A binder for the J domain of the co-chaperone protein HscB homolog from Aeromonas salmonicida faces a mixed chemical problem. It must cover leucine, phenylalanine and isoleucine side chains on a largely helical surface while accommodating the charged and polar groups around them.

Target sequence: NHFELFGLVEGFELDTRKLADTYRQLQTQFHPDRFATAPEREQLVAVQRAAQINDAYTTLKTPLRRAEYLLSL

Starting antibody Fv: VH: EVQLVQSGAEVKKPGSSVKVSCKASGYTFNFYEISWVRQAPGQGLEWMGEIILLYDLTYYAQKFQGRVTITADESTSTAYMELSSLRSEDTAVYYCARPNPLLHDFLYWGQGTLVTVSS VL: NFMLTQPHSVSESPGKTVTISCTRSSGSIGDNFVQWYQQRPGSAPTTVIYRNTDRPSGVPDRFSGSIDSSSNSASLTISGLKTEDEADYYCQSYDSSLSAVVFGGGTKLTVL

Co-folded model of the target and the binder:
């Protein structure tokens, strides 16, 4: 789940600064330029990882979306 | 809870192969990666490779390329690592572990499998 | 294609503080998260620090991690040393260009 992927404790209360810092570092790590010469399947993995990072961040970033996500669990 | 249970210790002769199993439980097996790490006696941790089940993709450390094969069987939730052309320096404890796909930390480890290569 | 270099051994007295370094040979230490593992003889490693500075549940707050961009290194600091802290410690990071995990060589901590 999104909490586990970011190494966060599952719950409504979370450290938003830690969330943002983790997001920033993950974006650097999975930046498309790092995979430009990789084989196609590896480029697809990188794109999927980037999507996971963005989805987790946007879901956990706002209290409403975070709460809706917790209910879906 | 997440558990990784490995096969028992093995004694092998030089030139042979070994296949270590790692049975996973407590999570959806094919949604996560499995990495293999070994540790020779008195030595450090050495990453061997991993399998990304969802994408049917394997990565191997350069040192082991050509000698190691990592596979998995989704029906039994079991990953395998096979190391061929064994030498005495391959004597080690072999661990499976489940990395976080984004953070790459290893929170969950198997108990380890001692493989002894001797003549 | 980077290496992580740790001192081979460190020692210190109970109640004191020790710092174990982990220096990255090429690229920036900040490009990828650094983890630290504790390993006692006969046991699998356990995480004491992940995501550069965070502690898993159950790890005492006397364990701390830090990153120093100027020396291109990470550090594990253990304050209030206890005899139970005697173990091997490994740093670990990830090489995105190779899709490969990198471990440091390990440091044996002796508590005298």
């Amino acid at each position: 789940n999104h909490f586990e992927l970011f190494g966060l404790v599952e719950g409504f209360e979370l450290d938003t600064r830690k969330l943002a810092d983790t997001y920033r570092q993950l974006q650097t790590q999975f930046h498309p330029d790092r995979f430009a010469t990789a084989p196609e399947r590896e480029q697809l993995v990188a794109v999927q990882r980037a999507a996971q990072i963005n989805d987790a961040y946007t879901t956990l970033k706002t209290p409403l979306r975070r709460a809706e996500y917790l209910l879906s669990l | 809870e997440v558990q990784l249970v490995q096969s028992g210790a093995e004694v092998k002769k030089p030139g042979s192969s070994v296949k270590v199993s790692c049975k996973a439980s407590g999570y959806t097996f094919n949604f996560y990666e499995i990495s293999w790490v070994r540790q020779a006696p008195g030595q450090g941790l050495e990453w061997m490779g991993e399998i990304i089940l969802l994408y049917d993709l394997t990565y191997y450390a350069q040192k082991f390329q050509g000698r190691v094969t990592i596979t998995a069987d989704e029906s039994t939730s079991t990953a395998y690592m096979e190391l061929s052309s064994l030498r005495s320096e391959d004597t080690a404890v072999y661990y499976c572990a489940r990395p976080n796909p984004l953070l790459h930390d290893f929170l969950y480890w198997g108990q380890g499998t001692l493989v002894t290569v001797s003549s | 294609n980077f290496m992580l270099t740790q001192p081979h051994s460190v020692s210190e007295s109970p109640g004191k503080t020790v710092t174990i370094s982990c220096t990255r040979s090429s690229g920036s230490i900040g490009d990828n998260f650094v983890q630290w593992y504790q390993q006692r003889p006969g046991s699998a490693p356990t995480t004491v620090i992940y995501r550069n500075t965070d502690r898993p549940s159950g790890v005492p707050d006397r364990f701390s991690g830090s990153i120093d961009s100027s020396s291109n290194s990470a550090s594990l600091t253990i304050s209030g040393l206890k005899t139970e802290d005697e173990a091997d410690y490994y740093c670990q990071s990830y090489d995105s260009s190779l899709s490969a995990v990198v471990f440091g060589g390990g440091t044996k901590l002796t508590v005298l």

All structures and outcomes here come from computed predictions of the interface, with no affinity measured. Numbering is sequential along each chain, and binder residues are marked heavy or light.

At the start, heavy CDR-H3 covers the target's hydrophobic patch, heavy CDR-H2 meets the helix bearing target Arg41 and Val45, and the light chain lies against target Gly7, Lys18 and Gln25.

## Mutant 1

What does heavy L54N do to complex formation?

Complex formation is predicted to be strongly favoured over the starting design. Neither leucine nor asparagine at this CDR-H2 position holds a steady contact with the target, so contacts do not explain the gain. A polar side chain may suit the loop better. This mutant becomes the current lead.

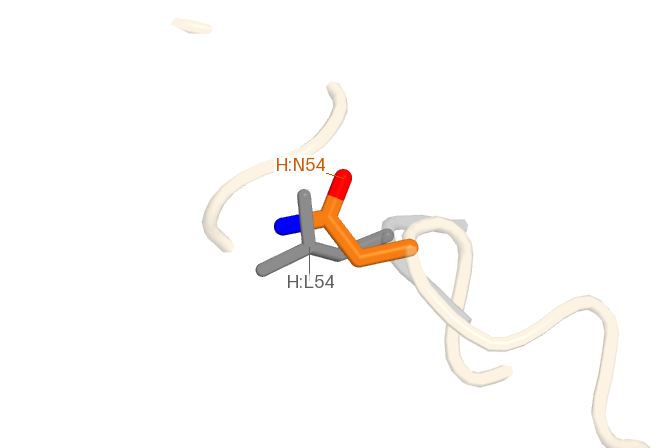
Heavy L54N, with the old side chain gray and the new one orange; target residues, blue in close-ups, are too distant to appear here. In every panel, a dashed line is a polar contact in that particular model; a bond that most other predictions lack is treated as absent in the text.

## Mutant 2

Compared with the current lead, does heavy E33D with heavy D105E improve binding?

No, predicted binding declines. Heavy position 33, in CDR-H1, keeps its salt bridge to target Arg49, while heavy position 105, in CDR-H3, has no lasting target contact either way. Heavy His104 gains a hydrogen bond to target Gln29. Both swaps preserve charge and alter reach, but the contacts show no cause for the decline.

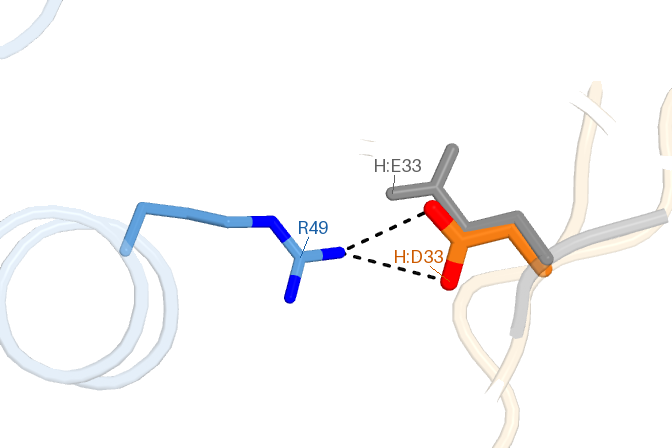
Heavy E33D beside target Arg49.

## Mutant 3

Is heavy P101I with light N32S beneficial, detrimental or neutral?

Strongly detrimental, by prediction. In the lead, heavy Pro101 rests against target Leu5 and Arg49, and light Asn32 in CDR-L1 grazes target Gln25 and Gln29. The mutant cannot be placed reliably, so its contacts are unknown. Proline's ring may hold CDR-H3 in shape, though the two swaps cannot be separated here.

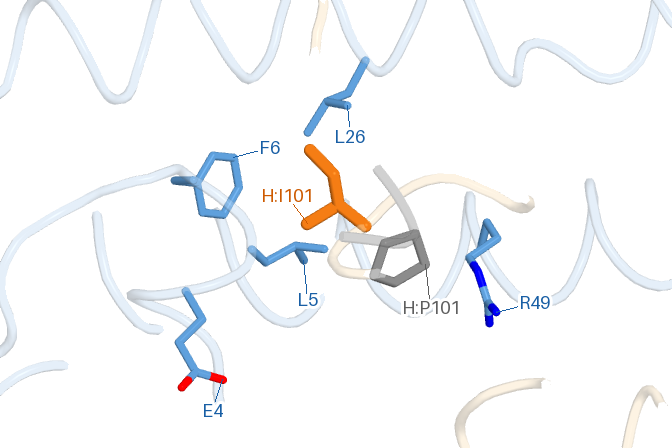
Heavy P101I with target Glu4, Leu5, Phe6, Leu26 and Arg49.

## Mutant 4

How do heavy L102T and light R51Y affect complex formation?

It is predicted to be strongly disfavoured. Heavy Leu102 in CDR-H3 sits among target Leu5, Leu26, Phe30, Arg49 and Ile53. Light Arg51 in CDR-L2 hydrogen-bonds to the backbone of target Phe6 and Gly7. No dependable pose emerges for the mutant. Threonine is shorter and more polar than leucine, and tyrosine lacks arginine's several hydrogen-bond donors, so either swap could contribute.

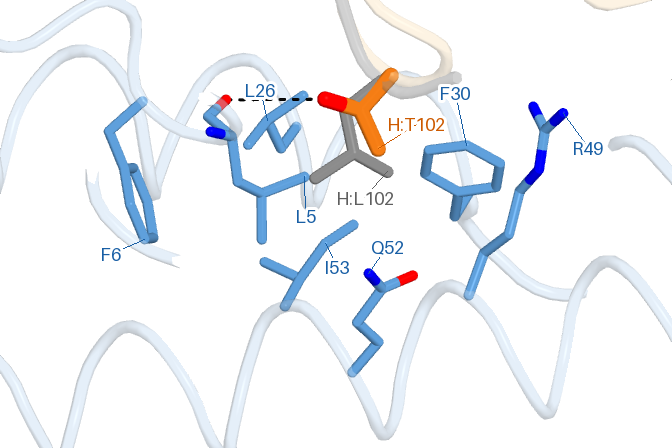
Heavy L102T amid target Leu5, Phe6, Leu26, Phe30 and Ile53.

## Mutant 5

Does heavy H104T bind better than the current lead?

No, predicted binding falls sharply. Heavy His104 only brushes target Gln29, yet with threonine there the binder's placement becomes uncertain. So faint a contact hardly explains the loss. Histidine may instead support the shape of CDR-H3.

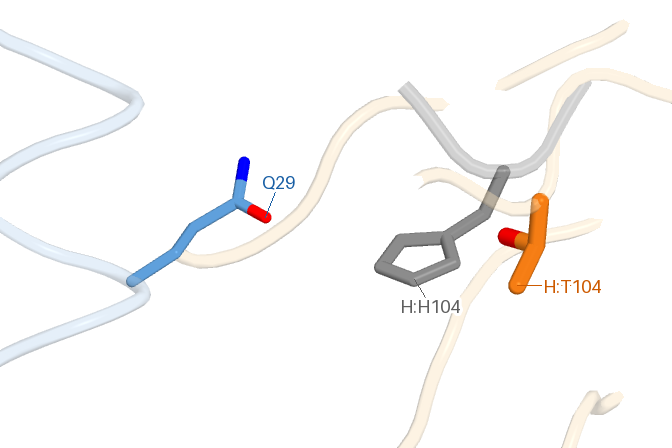
Heavy H104T laid onto the lead's pose, near target Gln29.

## Mutant 6

Which describes heavy L57E with heavy L103I: beneficial, detrimental or neutral?

The prediction is strongly detrimental. Heavy Leu57 in CDR-H2 lies against target Glu42, and heavy Leu103 skims target Leu5, Phe6, Gly7, Thr22 and Leu26. The new glutamate might repel target Glu42, and isoleucine's branch near the backbone might disturb CDR-H3. With two swaps and no trustworthy pose, both ideas remain inferences.

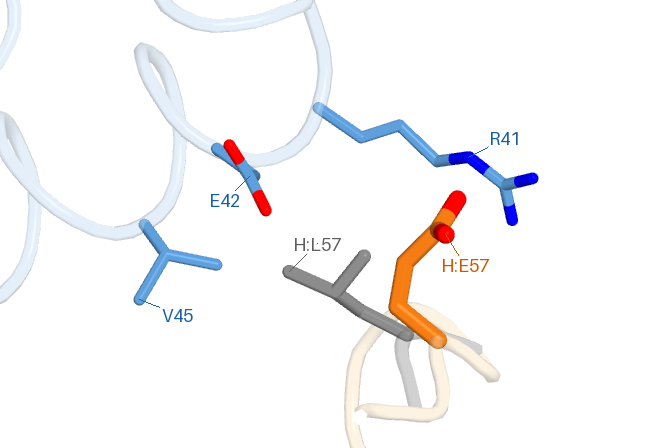
Heavy L57E laid onto the lead's pose, with target Arg41, Glu42 and Val45.

## Mutant 7

What does heavy E33D alone do to complex formation?

Complex formation is predicted to be disfavoured. Aspartate retains the salt bridge to target Arg49, and heavy His104 again gains a hydrogen bond to target Gln29. The shorter acid may make the bridge less comfortably in this lead, although the contacts themselves reveal no penalty.

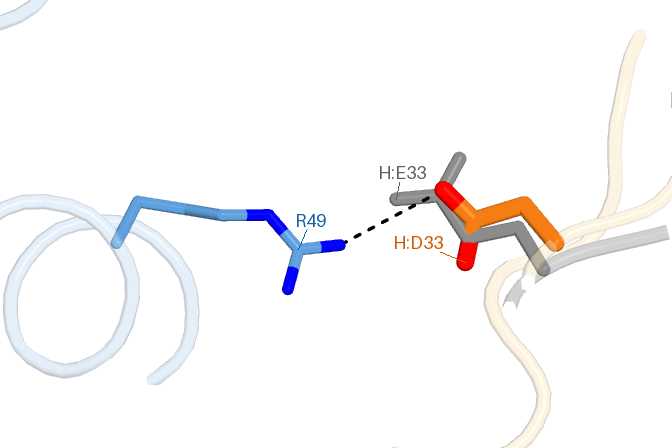
Heavy E33D and target Arg49.

## Mutant 8

Against the current lead, do heavy L102P and heavy L103T improve binding?

No, modelled binding is far weaker. The first leucine fills the target's hydrophobic patch and the second lines its edge. Without them, the binder finds no reliable placement. Proline restricts the backbone and threonine adds polarity, so the pair plausibly costs both loop shape and nonpolar coverage.

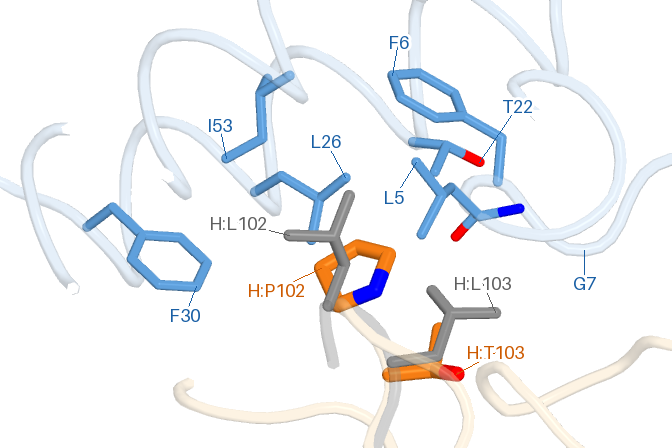
Heavy L102P and L103T laid onto the lead's pose, with target Leu5, Phe6, Leu26, Phe30 and Ile53.

## Mutant 9

Is heavy D105E with light N32R beneficial, detrimental or neutral?

Detrimental, as computed. Heavy Glu105 makes no steady target contact. Light Arg32 presses against target Gln29, which asparagine only grazes, but also brings its positive charge near target Arg34. Heavy His104 gains its bond to target Gln29. Repulsion may offset the added contacts, though the heavy swap could also account for the loss.

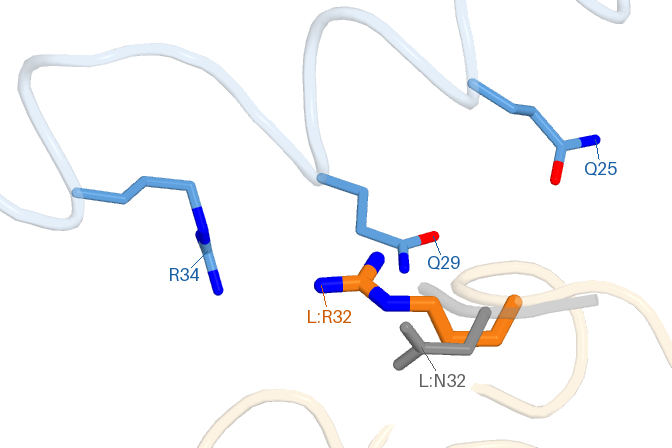
Light N32R with target Gln25, Gln29 and Arg34.

## Mutant 10

How does heavy D105E alone affect complex formation?

It is predicted to be disfavoured. Neither acid engages the target steadily, leaving the result unexplained by contacts. The extra methylene may unsettle the base of CDR-H3, which could also contribute in mutants 2 and 9.

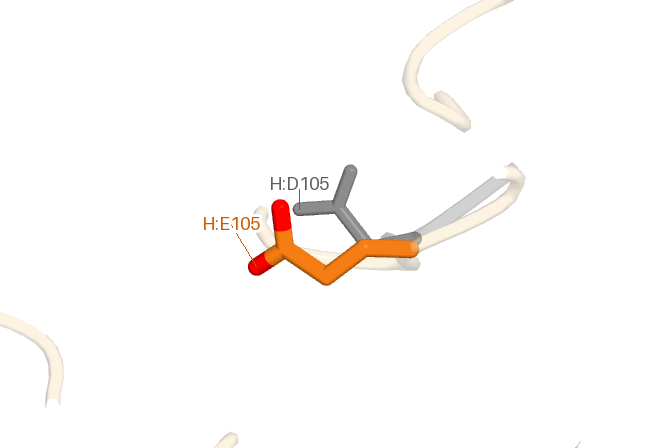
Heavy D105E, with no target residue near enough to draw.

## Mutant 11

Does light N32S with light N52D bind better than the current lead?

No, binding is predicted to decline. Light Ser32 keeps a glancing contact with target Gln25 but loses the one with Gln29. Light position 52, in CDR-L2, brushes target Gln25 before and after, so its new charge finds no salt bridge on the target. These small changes give no clear explanation. Heavy His104 once more bonds to target Gln29 without a net gain.

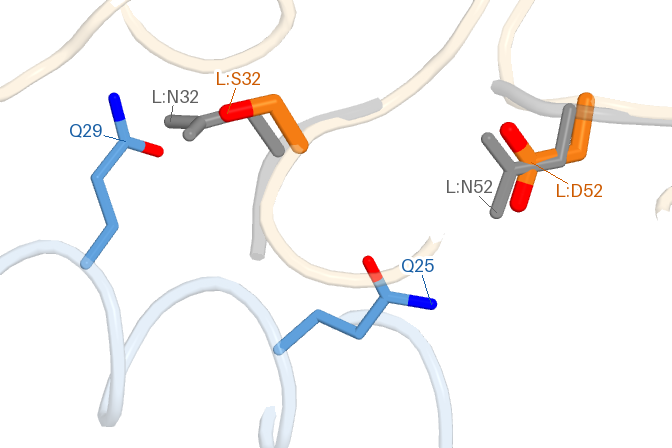
Light N32S and N52D with target Gln25 and Gln29.

## Mutant 12

Would you call heavy L102G beneficial, detrimental or neutral?

Strongly detrimental, in the prediction. Glycine removes the whole side chain that meets target Leu5, Leu26, Phe30, Arg49 and Ile53, and no convincing pose remains. This single swap suggests that heavy Leu102 anchors the interface by burying nonpolar surface.

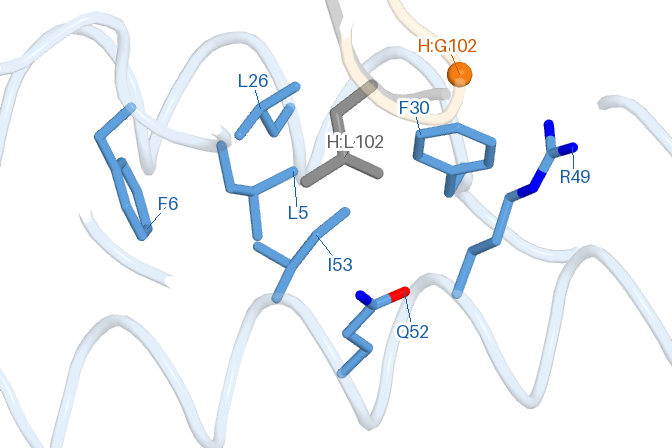
Heavy L102G facing target Leu5, Leu26, Phe30, Arg49 and Ile53.

## Mutant 13

What do heavy E33D and light Y94R do to complex formation?

Complex formation is predicted to be favoured. Heavy Asp33 keeps the bridge to target Arg49, and light position 94 in CDR-L3 has no steady target contact as tyrosine or arginine. Nearby, however, light Ser96 gains a hydrogen bond to target Arg34, and light Leu98 settles against target Phe30. Heavy Leu57 adds contact with target Arg41. Meanwhile, light Gly30 loses a backbone hydrogen bond to target Gln25, and light Phe33 leaves target Thr22.

Since heavy E33D alone fares worse, the gain points to light Y94R, at least in this pairing, perhaps through repositioning CDR-L3. Both swaps join heavy L54N in the current lead.

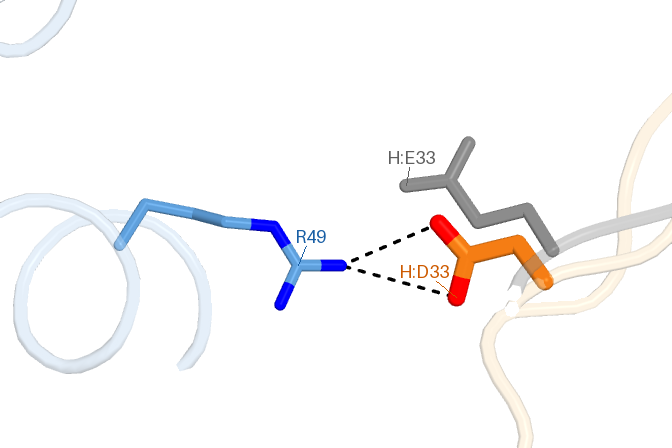
Heavy E33D shown with target Arg49.

## Mutant 14

Compared with the current lead, do heavy L57M and light Y50R improve binding?

No, computed binding declines. Methionine keeps contact with target Arg41 and Glu42 and reaches Val45, but heavy Ile52 loses that same valine. Light Arg50, in the framework, preserves tyrosine's packing and hydrogen bond with target Gly7. Its neighbour, light Arg51, trades its bonds to the backbone of target Phe6 and Gly7 for one to target Gln25, and light Asp31 gains a backbone bond to target Arg34. Adjacent arginines may push each other aside, though neither swap is tested alone.

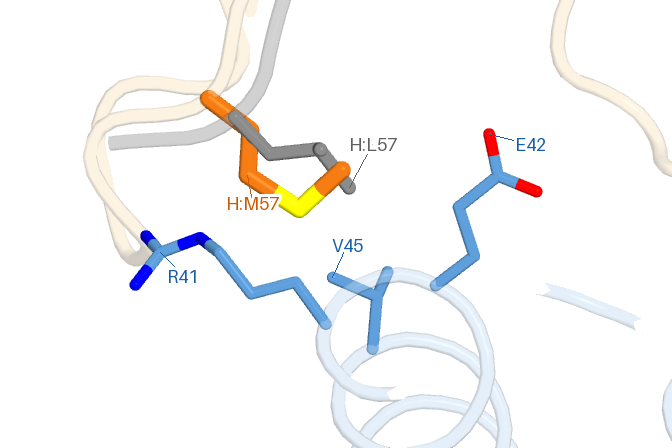
Heavy L57M with target Arg41, Glu42 and Val45.

## Mutant 15

Is heavy L102I beneficial, detrimental or neutral?

It is predicted to be strongly detrimental. Isoleucine still meets target Leu5, Leu26, Phe30, Arg49 and Ile53 but misses Phe6, and light Ser96 loses its bond to target Arg34. Leucine and isoleucine are isomers, so the patch appears to select for shape as well as hydrophobicity.

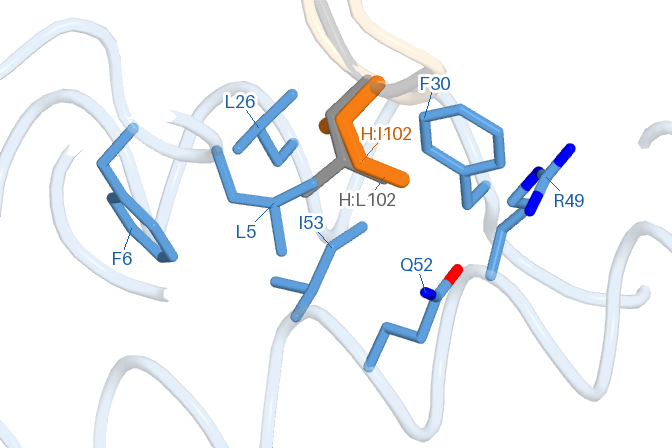
Heavy L102I among target Leu5, Phe6, Leu26, Phe30 and Ile53.

## Mutant 16

How do light D31E and light R51Y affect complex formation?

It is predicted to be strongly disfavoured. Light Asp31's backbone hydrogen bond to target Gln29 gives way to a faint touch. Light Tyr51 removes the like charge near target Lys18 and hydrogen-bonds to target Thr22 and Gln25, but forfeits the bonds to the backbone of target Phe6 and Gly7. Light Ser96 now bonds to target Arg34 through its backbone, and light Leu98 trades target Phe35 for Gln29. The new contacts seem a poor exchange, though neither swap can be singled out.

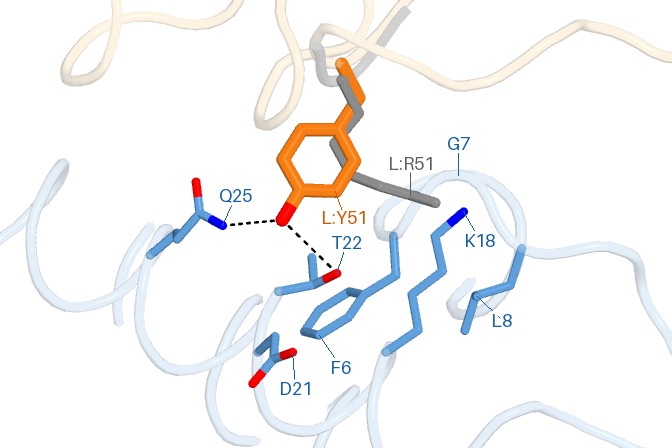
Light R51Y with target Phe6, Gly7, Lys18, Thr22 and Gln25.

## What this target wants

The best design is mutant 13, carrying heavy E33D, heavy L54N and light Y94R. It is predicted to bind far better than the start, with a confidently modelled interface.

Final sequence: VH: EVQLVQSGAEVKKPGSSVKVSCKASGYTFNFYDISWVRQAPGQGLEWMGEIILNYDLTYYAQKFQGRVTITADESTSTAYMELSSLRSEDTAVYYCARPNPLLHDFLYWGQGTLVTVSS VL: NFMLTQPHSVSESPGKTVTISCTRSSGSIGDNFVQWYQQRPGSAPTTVIYRNTDRPSGVPDRFSGSIDSSSNSASLTISGLKTEDEADYYCQSRDSSLSAVVFGGGTKLTVL

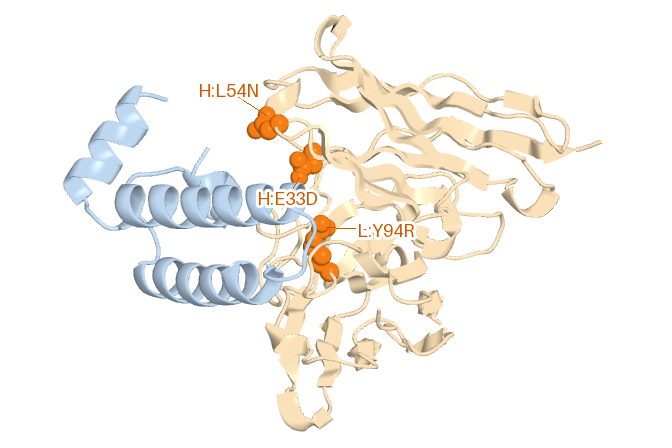
The final complex, with the target pale blue, the binder pale orange and side chains that differ from the start as orange spheres.

The predictions favour leucine at heavy 102 to fill the hydrophobic patch, where even isoleucine falls well short. They also favour keeping heavy His104 and Asp105 and, on weaker evidence from paired swaps, heavy Pro101 and Leu103.

Around that core, the favoured design pairs an acid at heavy 33 with target Arg49, heavy Arg98 with target Glu4, and light Asp54 with target Lys18. Light Tyr50 and Arg51 donate hydrogen bonds to the target backbone around Gly7. Nonpolar and aromatic side chains at heavy 52, 55, 57 and 59 cover the helix around target Val45, while light Phe33 and Leu98 meet target Leu26 and Phe30 respectively.

Away from direct contact, the predictions favour asparagine at heavy 54 and, alongside heavy Asp33, arginine at light 94. They argue against shortening heavy Glu33 on its own, giving up light Arg51's bonds to the target backbone, or assuming that a conservative swap or an extra hydrogen bond will help.